# Fitting a minibinder to an Rrf2 family regulator

The binder covered a largely helical surface of a bacterial Rrf2 family transcriptional regulator, where lysines and arginines bordered a patch of tyrosine, leucine and alanine side chains. The starting design was an 82-residue minibinder that met this surface mainly with its second and third helices.

Target sequence: MISKSGLHALKALAVLAELPQGSYAGATAIAKKISAPQNYLGKLLQALSREGLLVSQKGLRGGFRLAQDPRKMTLFDVIEPLESVSRWSGCFLGRNSCSSKAPCAVHLRWKTTRDSYLDFLKQTTIADLL

Starting binder sequence: NNLSDAEQIALAKDIMREAFDDFVRDKARRKGLSPDDVREDNQAVLDMFLDDADEFFEENGVSEDSLREYLRRFANFLRLLQ

Folding the sequences together gives this model.
């Protein structure tokens, strides 16, 4: 399931998506809106900026803004750098013998659940959270 | 192994502190910064993961897989901040 950092990232990006286009918001303002610790959120936003999801700007009117159209930015784009959710492939129980050659009892149900979750992330956008 | 759940969580937290120290040292060297300044600037990340650990393991249980997953998430976050 989505980590606490993933949830903070989604909430922060939703806040930024509601801003007028081209506008920046500082980490302090975003942290207050989503009830996250300010210094931690600042580092999270820096990490997202390094991944190309945000643009940062220094100075009095600086802060962060989305680097992409929120209607095209998927939850997967945000969560994958933080959590590598795509690595959830393979056996739910982690068995070497539970591959395509000898699937375990829950293999098909796990595959269905995992694929549905990944599909949700890939088809839901930041704009959809608004 | 003979470690209790609480002892395994404490060990994972110690591993995170060691990884954080390495991150601070490496970044300070690469950027020509004081290690104390780098630590202060990034301490909130370590604090958040240490605080979140108890909730994570309450929800997911303590196992080799859950311990490795949590440590991986922390290490990955630090990598993004290098």
């Amino acid at each position: 399931m989505i980590s606490k950092s993933g949830l903070h990232a989604l909430k922060a990006l939703a806040v930024l998506a509601e801003l007028p286009q081209g506008s920046y918001a500082g980490a302090t303002a975003i942290a207050k809106k989503i009830s996250a610790p300010q210094n931690y959120l600042g580092k999270l936003l820096q990490a997202l900026s390094r991944e190309g999801l945000l643009v940062s700007q220094k100075g009095l009117r600086g802060g962060f803004r989305l680097a992409q159209d929120p209607r095209k930015m998927t939850l997967f784009d945000v969560i994958e750098p933080l959590e590598s959710v795509s690595r959830w492939s393979g056996c739910f129980l982690g068995r070497n013998s539970c591959s395509s050659k000898a699937p375990c009892a829950v293999h098909l149900r796990w595959k269905t659940t995992r694929d549905s979750y990944l599909d949700f992330l890939k088809q839901t956008t930041i704009a959809d959270l608004l | 192994n003979n470690l209790s759940d609480a002892e395994q969580i404490a060990l994972a937290k110690d591993i995170m502190r060691e990884a954080f120290d390495d991150f601070v040292r490496d970044k300070a060297r690469r950027k020509g910064l004081s290690p104390d300044d780098v630590r202060e600037d990034n301490q909130a990340v370590l604090d958040m993961f240490l605080d979140d650990a108890d909730e994570f393991f309450e929800e997911n249980g303590v196992s080799e897989d859950s311990l490795r997953e949590y440590l991986r998430r922390f290490a990955n976050f630090l990598r993004l901040l290098q």

All structures and binding outcomes here were computed predictions, not laboratory measurements. Each mutant combined several swaps and was compared with the current lead, the best design up to that point, which at first was the starting design. Swaps were always made in the binder, and target residues are identified as such.

## Mutant 1: positions 48, 73 and 81

The swaps were methionine 48 to tryptophan, arginine 73 to histidine and leucine 81 to glutamine. Met48, in helix 2, had rested on target Lys4 and Tyr40. In helix 3, Arg73 had only grazed the target, while Leu81 had lain against target Lys43 and Ala47.

The mutant came out behind in the prediction. Trp48 reached additionally to target His8 and Pro37, and His73 hydrogen-bonded to target Ser5. Gln81 bonded to the backbone of target Lys43 but gave up the leucine's packing, and two other binder residues lost touch with target Tyr40. The new contacts may not have repaid those losses.

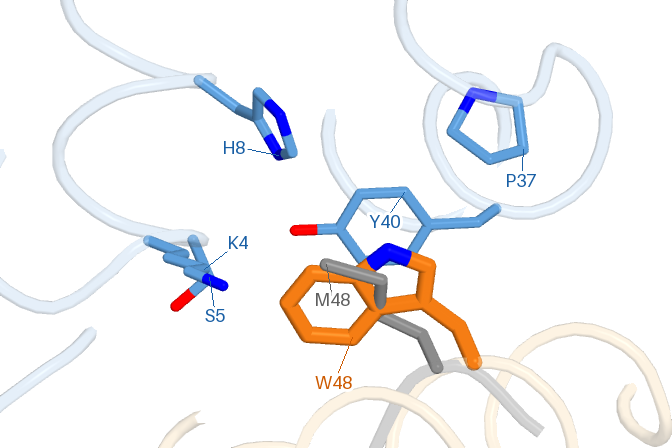
Methionine 48 to tryptophan beside target Lys4, His8, Pro37 and Tyr40, with the old side chain gray, the new one orange and target residues blue. In every panel, a dashed line is a polar contact in that particular model; the text follows the consensus of the predictions, so the two can differ.

## Mutant 2: positions 42, 49 and 72

This mutant changed asparagine 42 to isoleucine, phenylalanine 49 to glutamine and arginine 72 to lysine. Asn42 had hydrogen-bonded to target Lys43, and Phe49 had brushed target Ser5. Arg72 had bonded to target Ser84 and the Glu83 backbone while lying against target Arg87.

A large predicted loss followed, with no reliable placement of the binder. Isoleucine could not supply the asparagine's side-chain bond, and lysine offered fewer hydrogen-bond donors than arginine. Losing Phe49 might also have loosened the binder's own core.

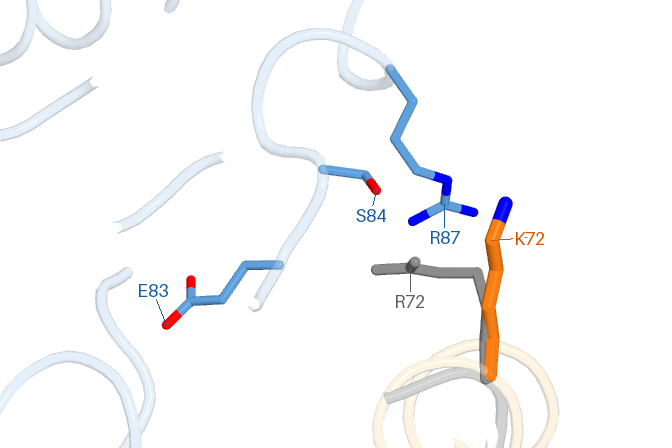
Arginine 72 to lysine, overlaid on the earlier design's pose, near target Glu83, Ser84 and Arg87.

## Mutant 3: positions 44, 55 and 80

Here the swaps were alanine 44 to glutamine, glutamate 55 to tyrosine and leucine 80 to isoleucine. Ala44 had sat against target Asn39 and Tyr40, Glu55 had formed a salt bridge with target Lys4, and Leu80 had touched target Ala47 and Glu51.

Together they were expected to hurt. Gln44 added bonds to the backbone of target Asn39 and Tyr40, and Ile80 also reached target Arg50, but Tyr55 found no lasting partner. The salt bridges from binder Asp52 and Glu69 disappeared too, so weaker charge pairing was a plausible cause.

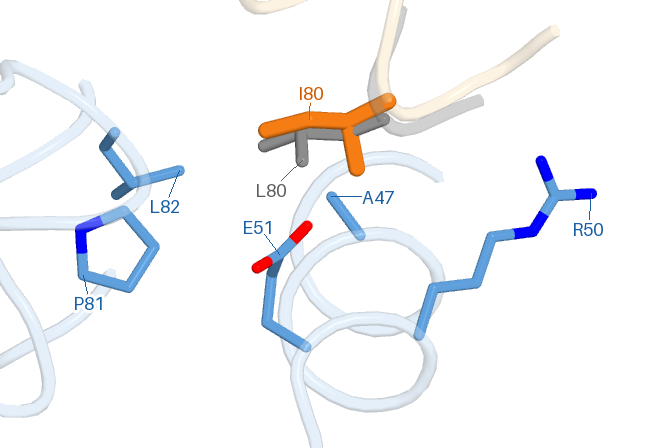
Leucine 80 to isoleucine among target Ala47, Arg50, Glu51, Pro81 and Leu82.

## Mutant 4: positions 44 and 65

Two swaps were made, alanine 44 to aspartate and aspartate 65 to alanine. Only Ala44 had held steady contacts, with target Asn39 and Tyr40.

The prediction put this pair behind the current lead. Asp44 kept the same neighbors without gaining a salt bridge, and Ala65 stayed clear of the target. Binder Asn42 and Phe77 lost their contacts with target Lys43, perhaps because accommodating an unpaired charge shifted the interface.

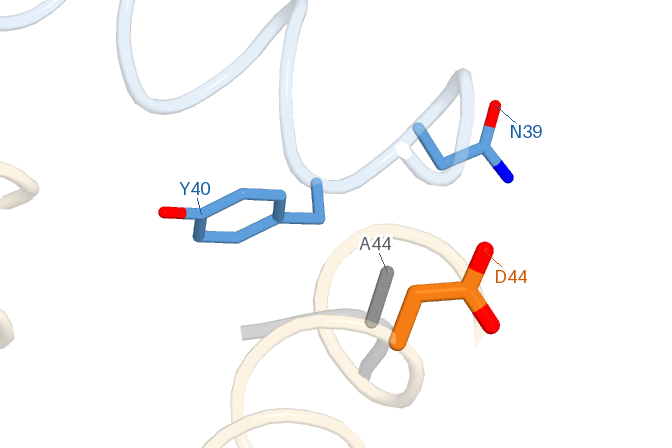
Alanine 44 to aspartate next to target Asn39 and Tyr40.

## Mutant 5: positions 44, 73 and 81

The next combination was alanine 44 to valine, arginine 73 to lysine and leucine 81 to phenylalanine. Ala44 and Leu81 had packed on the target helix running from Asn39 past Ala47, while Arg73 had skimmed target Met1, Ser3 and Glu83.

The mutant fell far behind in the prediction, and its binding position was uncertain. Two packed side chains had grown at once, so crowding was possible. Valine also suits a helix less well than alanine does.

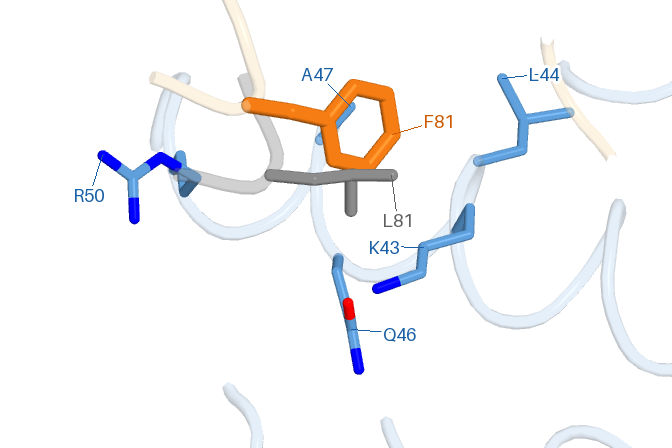
Leucine 81 to phenylalanine beside target Lys43, Leu44, Gln46, Ala47 and Arg50.

## Mutant 6: positions 44 and 72

The swaps were alanine 44 to phenylalanine and arginine 72 to tyrosine. The alanine had touched target Asn39 and Tyr40, and the arginine target Glu83, Ser84 and Arg87.

These changes were expected to hurt severely, and no trustworthy complex emerged. A rigid ring may not have fitted where a methyl group had sat, and tyrosine could hardly have reproduced the arginine's bonds. Either swap could have been responsible.

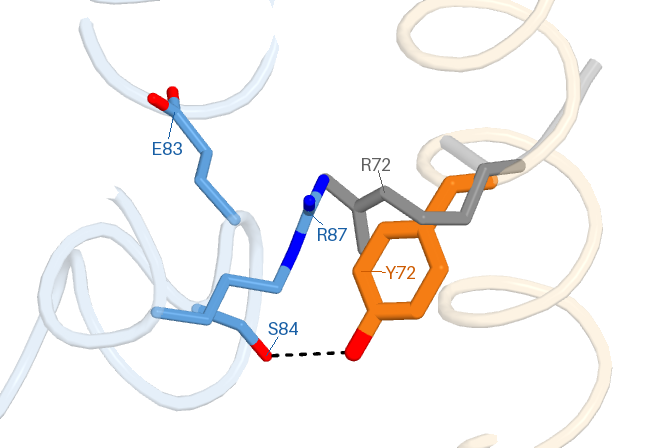
Arginine 72 to tyrosine near target Glu83, Ser84 and Arg87.

## Mutant 7: positions 27 and 48

This mutant changed lysine 27 to valine and methionine 48 to phenylalanine. Lys27, in helix 1, had stood near the like charges of target Lys43 and Arg50. Met48 had packed on target Lys4 and Tyr40.

The result was a predicted gain, and the mutant became the current lead. Val27 made no steady contact, while Phe48 extended the packing to target His8 and Pro37. Reduced repulsion and a better-filled surface could each have outweighed the loss of binder Asp52's salt bridge. Tryptophan had reached the same residues in mutant 1, so reach alone did not guarantee a gain.

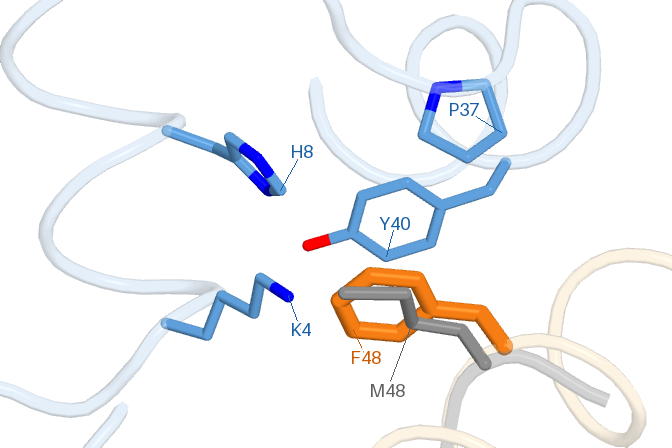
Methionine 48 to phenylalanine against target Lys4, His8, Pro37 and Tyr40.

## Mutant 8: positions 5, 31 and 44

The swaps were aspartate 5 to proline, lysine 31 to arginine and alanine 44 to serine. Asp5 had lacked a target partner, Lys31 had been close to target Arg50, and Ala44 still rested on target Asn39 and Tyr40.

The mutant came out ahead in the prediction, and all three swaps were kept. Ser44 preserved the packing and added a hydrogen bond to the backbone of target Tyr40, which suggested room for a small polar group. Arg31 retained the like-charge pairing. Pro5 made no contact, though proline can stabilize the start of a helix.

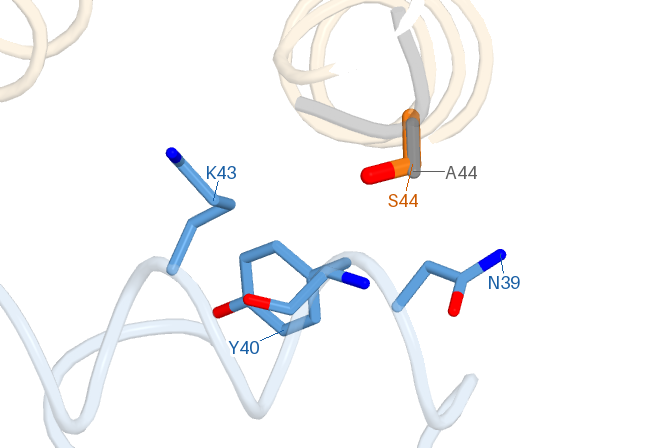
Alanine 44 to serine beside target Asn39, Tyr40 and Lys43.

## Mutant 9: positions 68 and 75

Helix 3 received two swaps, arginine 68 to glutamate and alanine 75 to glutamate. Neither old residue had consistently touched the target.

They were expected to help and were carried forward. The glutamates made no steady contacts either, but binder Ser44 and Arg73 gained bonds to the backbone of target Asn39 and Met1, respectively, as packing on target Leu82 passed from binder Phe77 to Asn76. A more negative binder may have suited this lysine- and arginine-rich surface.

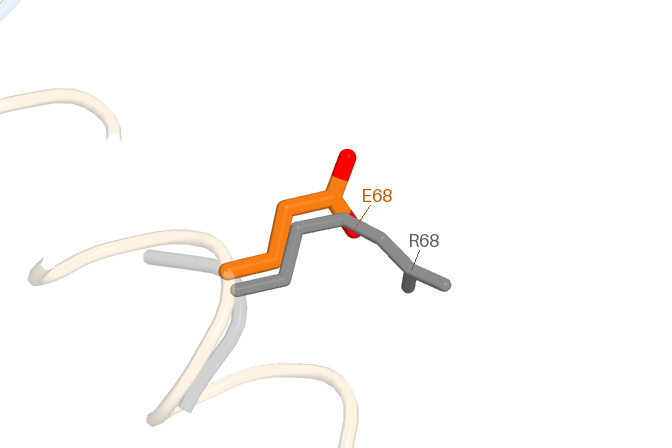
Arginine 68 to glutamate, with no target residue near enough to be drawn.

## Mutant 10: positions 49 and 77

The swaps were phenylalanine 49 to asparagine and phenylalanine 77 to tryptophan. Phe49 had only brushed target Ser5, whereas Phe77 had nestled among target Ser5, Tyr40, Lys43 and Leu44.

This was a predicted loss. Trp77 kept those neighbors and hydrogen-bonded to target Ser5, but Asn49 had no steady contact. Binder Ser44 lost one backbone bond, and binder Asp52 lost a salt bridge that had reappeared in the current lead. The larger ring, or poorer internal packing at position 49, may have displaced helix 2.

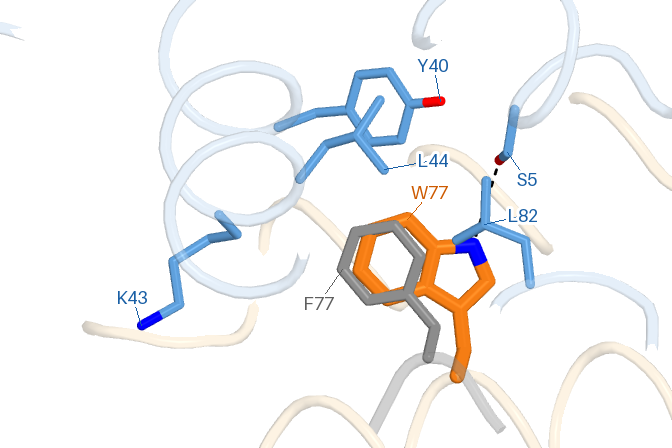
Phenylalanine 77 to tryptophan among target Ser5, Tyr40, Lys43, Leu44 and Leu82.

## Mutant 11: positions 72 and 82

This mutant changed arginine 72 to lysine and glutamine 82 to asparagine. In the current lead, Arg72 lay against target Arg87, and the terminal Gln82 bonded through its backbone to target Arg50.

The pair came out behind in the prediction. Asn82 kept the backbone bond, but Lys72 scarcely reached target Arg87, and binder Asn76 lost its hold on target Leu82. Arginines can stack their flat tips despite their like charges, which lysine probably could not imitate.

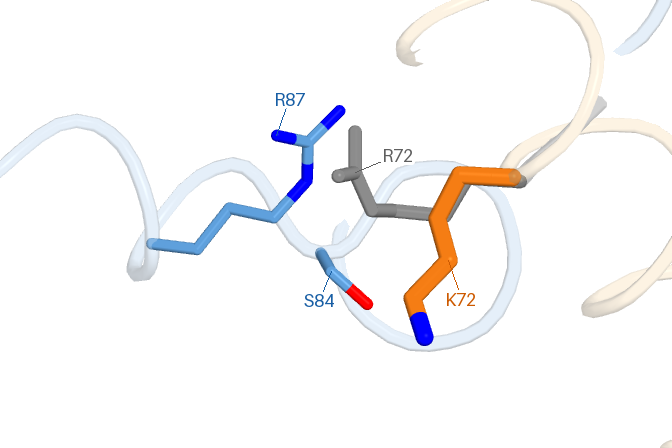
Arginine 72 to lysine near target Ser84 and Arg87.

## Mutant 12: positions 48 and 82

The swaps were phenylalanine 48 to tyrosine and glutamine 82 to alanine. Phe48 had covered target Lys4, His8 and Tyr40, and Gln82 had made its backbone bond to target Arg50.

A predicted loss resulted. Tyr48 gained a hydrogen bond to target His8 and packing on target Pro37, and Ala82 kept the backbone bond. Binder Arg73, Asn76 and Phe77 each lost a contact, hinting at a shift of helix 3, but the contacts did not clearly explain the outcome.

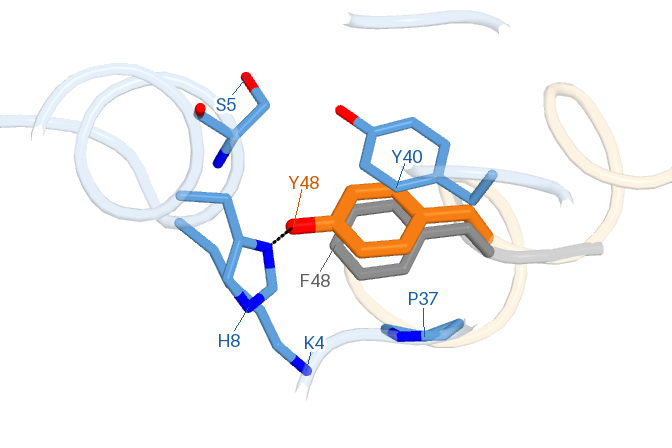
Phenylalanine 48 to tyrosine beside target Lys4, His8, Pro37 and Tyr40.

## Mutant 13: positions 76 and 77

Adjacent residues were changed, asparagine 76 to methionine and phenylalanine 77 to valine. Asn76 had bonded to target Ser84 and the Leu82 backbone, and Phe77 had occupied the patch around target Tyr40 and Leu44.

The prediction placed the mutant far behind and could not dock it with confidence. Methionine lacked the asparagine's amide, and valine was probably too short to fill the ring's space, so neighboring polar and hydrophobic anchors may have been lost together.

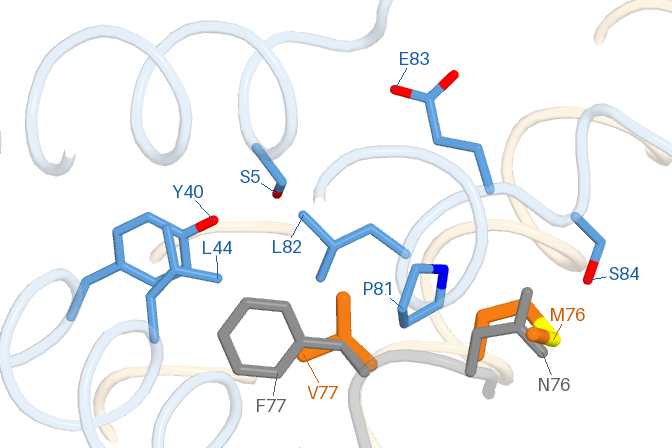
Asparagine 76 to methionine and phenylalanine 77 to valine, near target Tyr40, Leu44, Leu82 and Ser84.

## Mutant 14: positions 44 and 80

The swaps were serine 44 to leucine and leucine 80 to isoleucine. Ser44 had bonded to the backbone of target Asn39 and Tyr40, while Leu80 had packed on target Ala47, Glu51, Pro81 and Leu82.

The predicted loss was large, leaving the binder's placement unresolved. Ile80 had been compatible with a defined interface in mutant 3, so suspicion fell more on Leu44, which added bulk and removed the serine's hydroxyl.

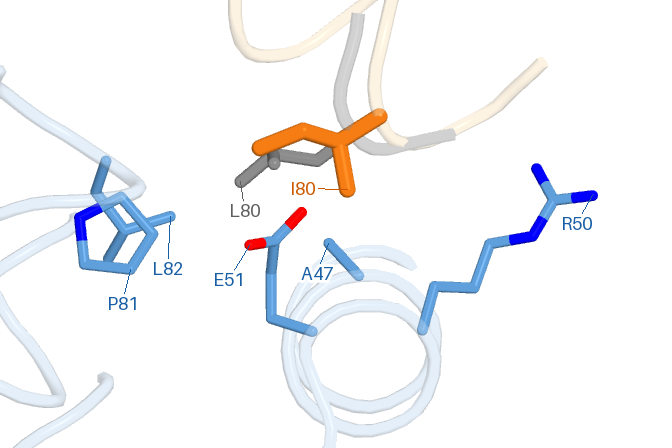
Leucine 80 to isoleucine beside target Ala47, Arg50, Glu51, Pro81 and Leu82.

## Mutant 15: positions 44, 52 and 77

This mutant combined serine 44 to leucine, aspartate 52 to proline and phenylalanine 77 to tyrosine. Ser44 and Phe77 had both touched target Tyr40, and Asp52 had formed a salt bridge with target Lys4.

The combination was expected to hurt badly and gave no dependable binding arrangement. Besides the suspect Leu44, proline removed a charge and probably distorted helix 2. The effect of the extra hydroxyl on Tyr77 could not be separated out.

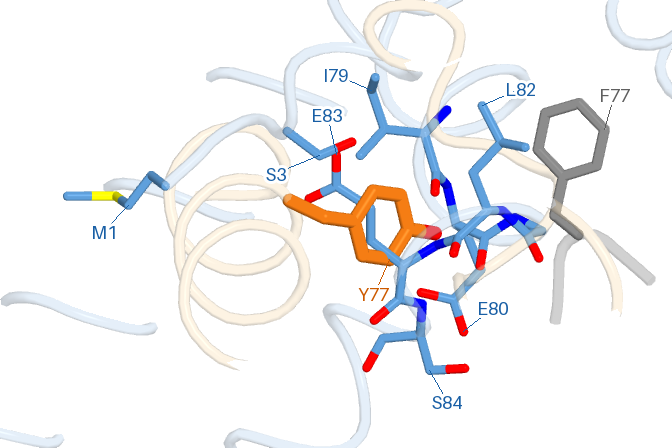
Phenylalanine 77 to tyrosine, overlaid on the earlier design's pose, with target Met1, Ser3 and Ile79 through Ser84.

## Mutant 16: positions 9, 18 and 70

The swaps were isoleucine 9 to valine and glutamate 18 to arginine in helix 1, and tyrosine 70 to histidine in helix 3. None of the old residues had steadily touched the target.

The mutant came out ahead in the prediction and became the current lead. The new residues also stayed off the target, while binder Asp52 and Arg73 each lost a contact, so the interface did not explain the gain. Since Arg18 made the binder more positive, added negative charge was evidently no general rule.

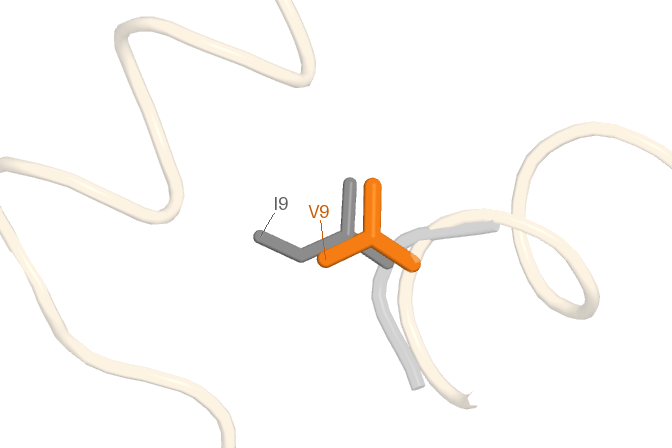
Isoleucine 9 to valine, with no target residue near enough to be drawn.

## The final design

Mutant 16 was the best design overall, carrying its own swaps and those of mutants 7, 8 and 9. It came out far ahead of the starting design in the prediction, with a confidently modelled interface.

Final binder sequence: NNLSPAEQVALAKDIMRRAFDDFVRDVARRRGLSPDDVREDNQSVLDFFLDDADEFFEENGVSEDSLEEHLRRFENFLRLLQ

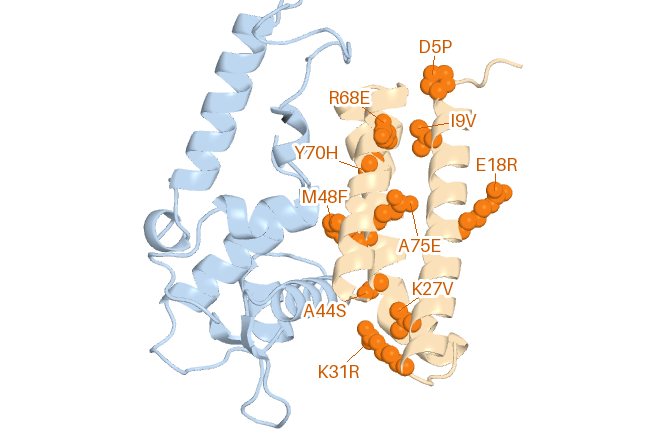
The final complex, with the target pale blue, the binder pale orange and side chains that differ from the start as orange spheres.

## What the target wanted from a binder

Because swaps always came in groups, the preferences at single positions remained inferences. The predictions favored a hydrophobic center, with binder Phe48 on target Lys4, His8 and Tyr40, and binder Phe77 on target Tyr40, Lys43 and Leu44. Binder Leu80 and Leu81 covered target Ala47, and binder Val45 lay against target Lys43. Position 44 was best served by a small residue, notably serine bonding to the target backbone.

Around this center, the favored designs paired binder Asp41 and Asn42 with target Lys43, and binder Glu55 with target Lys4. They kept binder Asn76 bonded to target Leu82 and Ser84, and binder Arg72 against target Arg87. A neutral residue at binder position 27, near the target's positive charges, also accompanied a predicted gain.

The predictions argued against larger hydrophobic residues at position 44, which always coincided with an unresolved complex, and against proline within helix 2. Every mutant that replaced binder Phe49, Arg72, Phe77, Leu80 or Leu81 also came out behind. An extra hydrogen bond was no assurance of a predicted gain, particularly when established packing or salt bridges were lost along with it.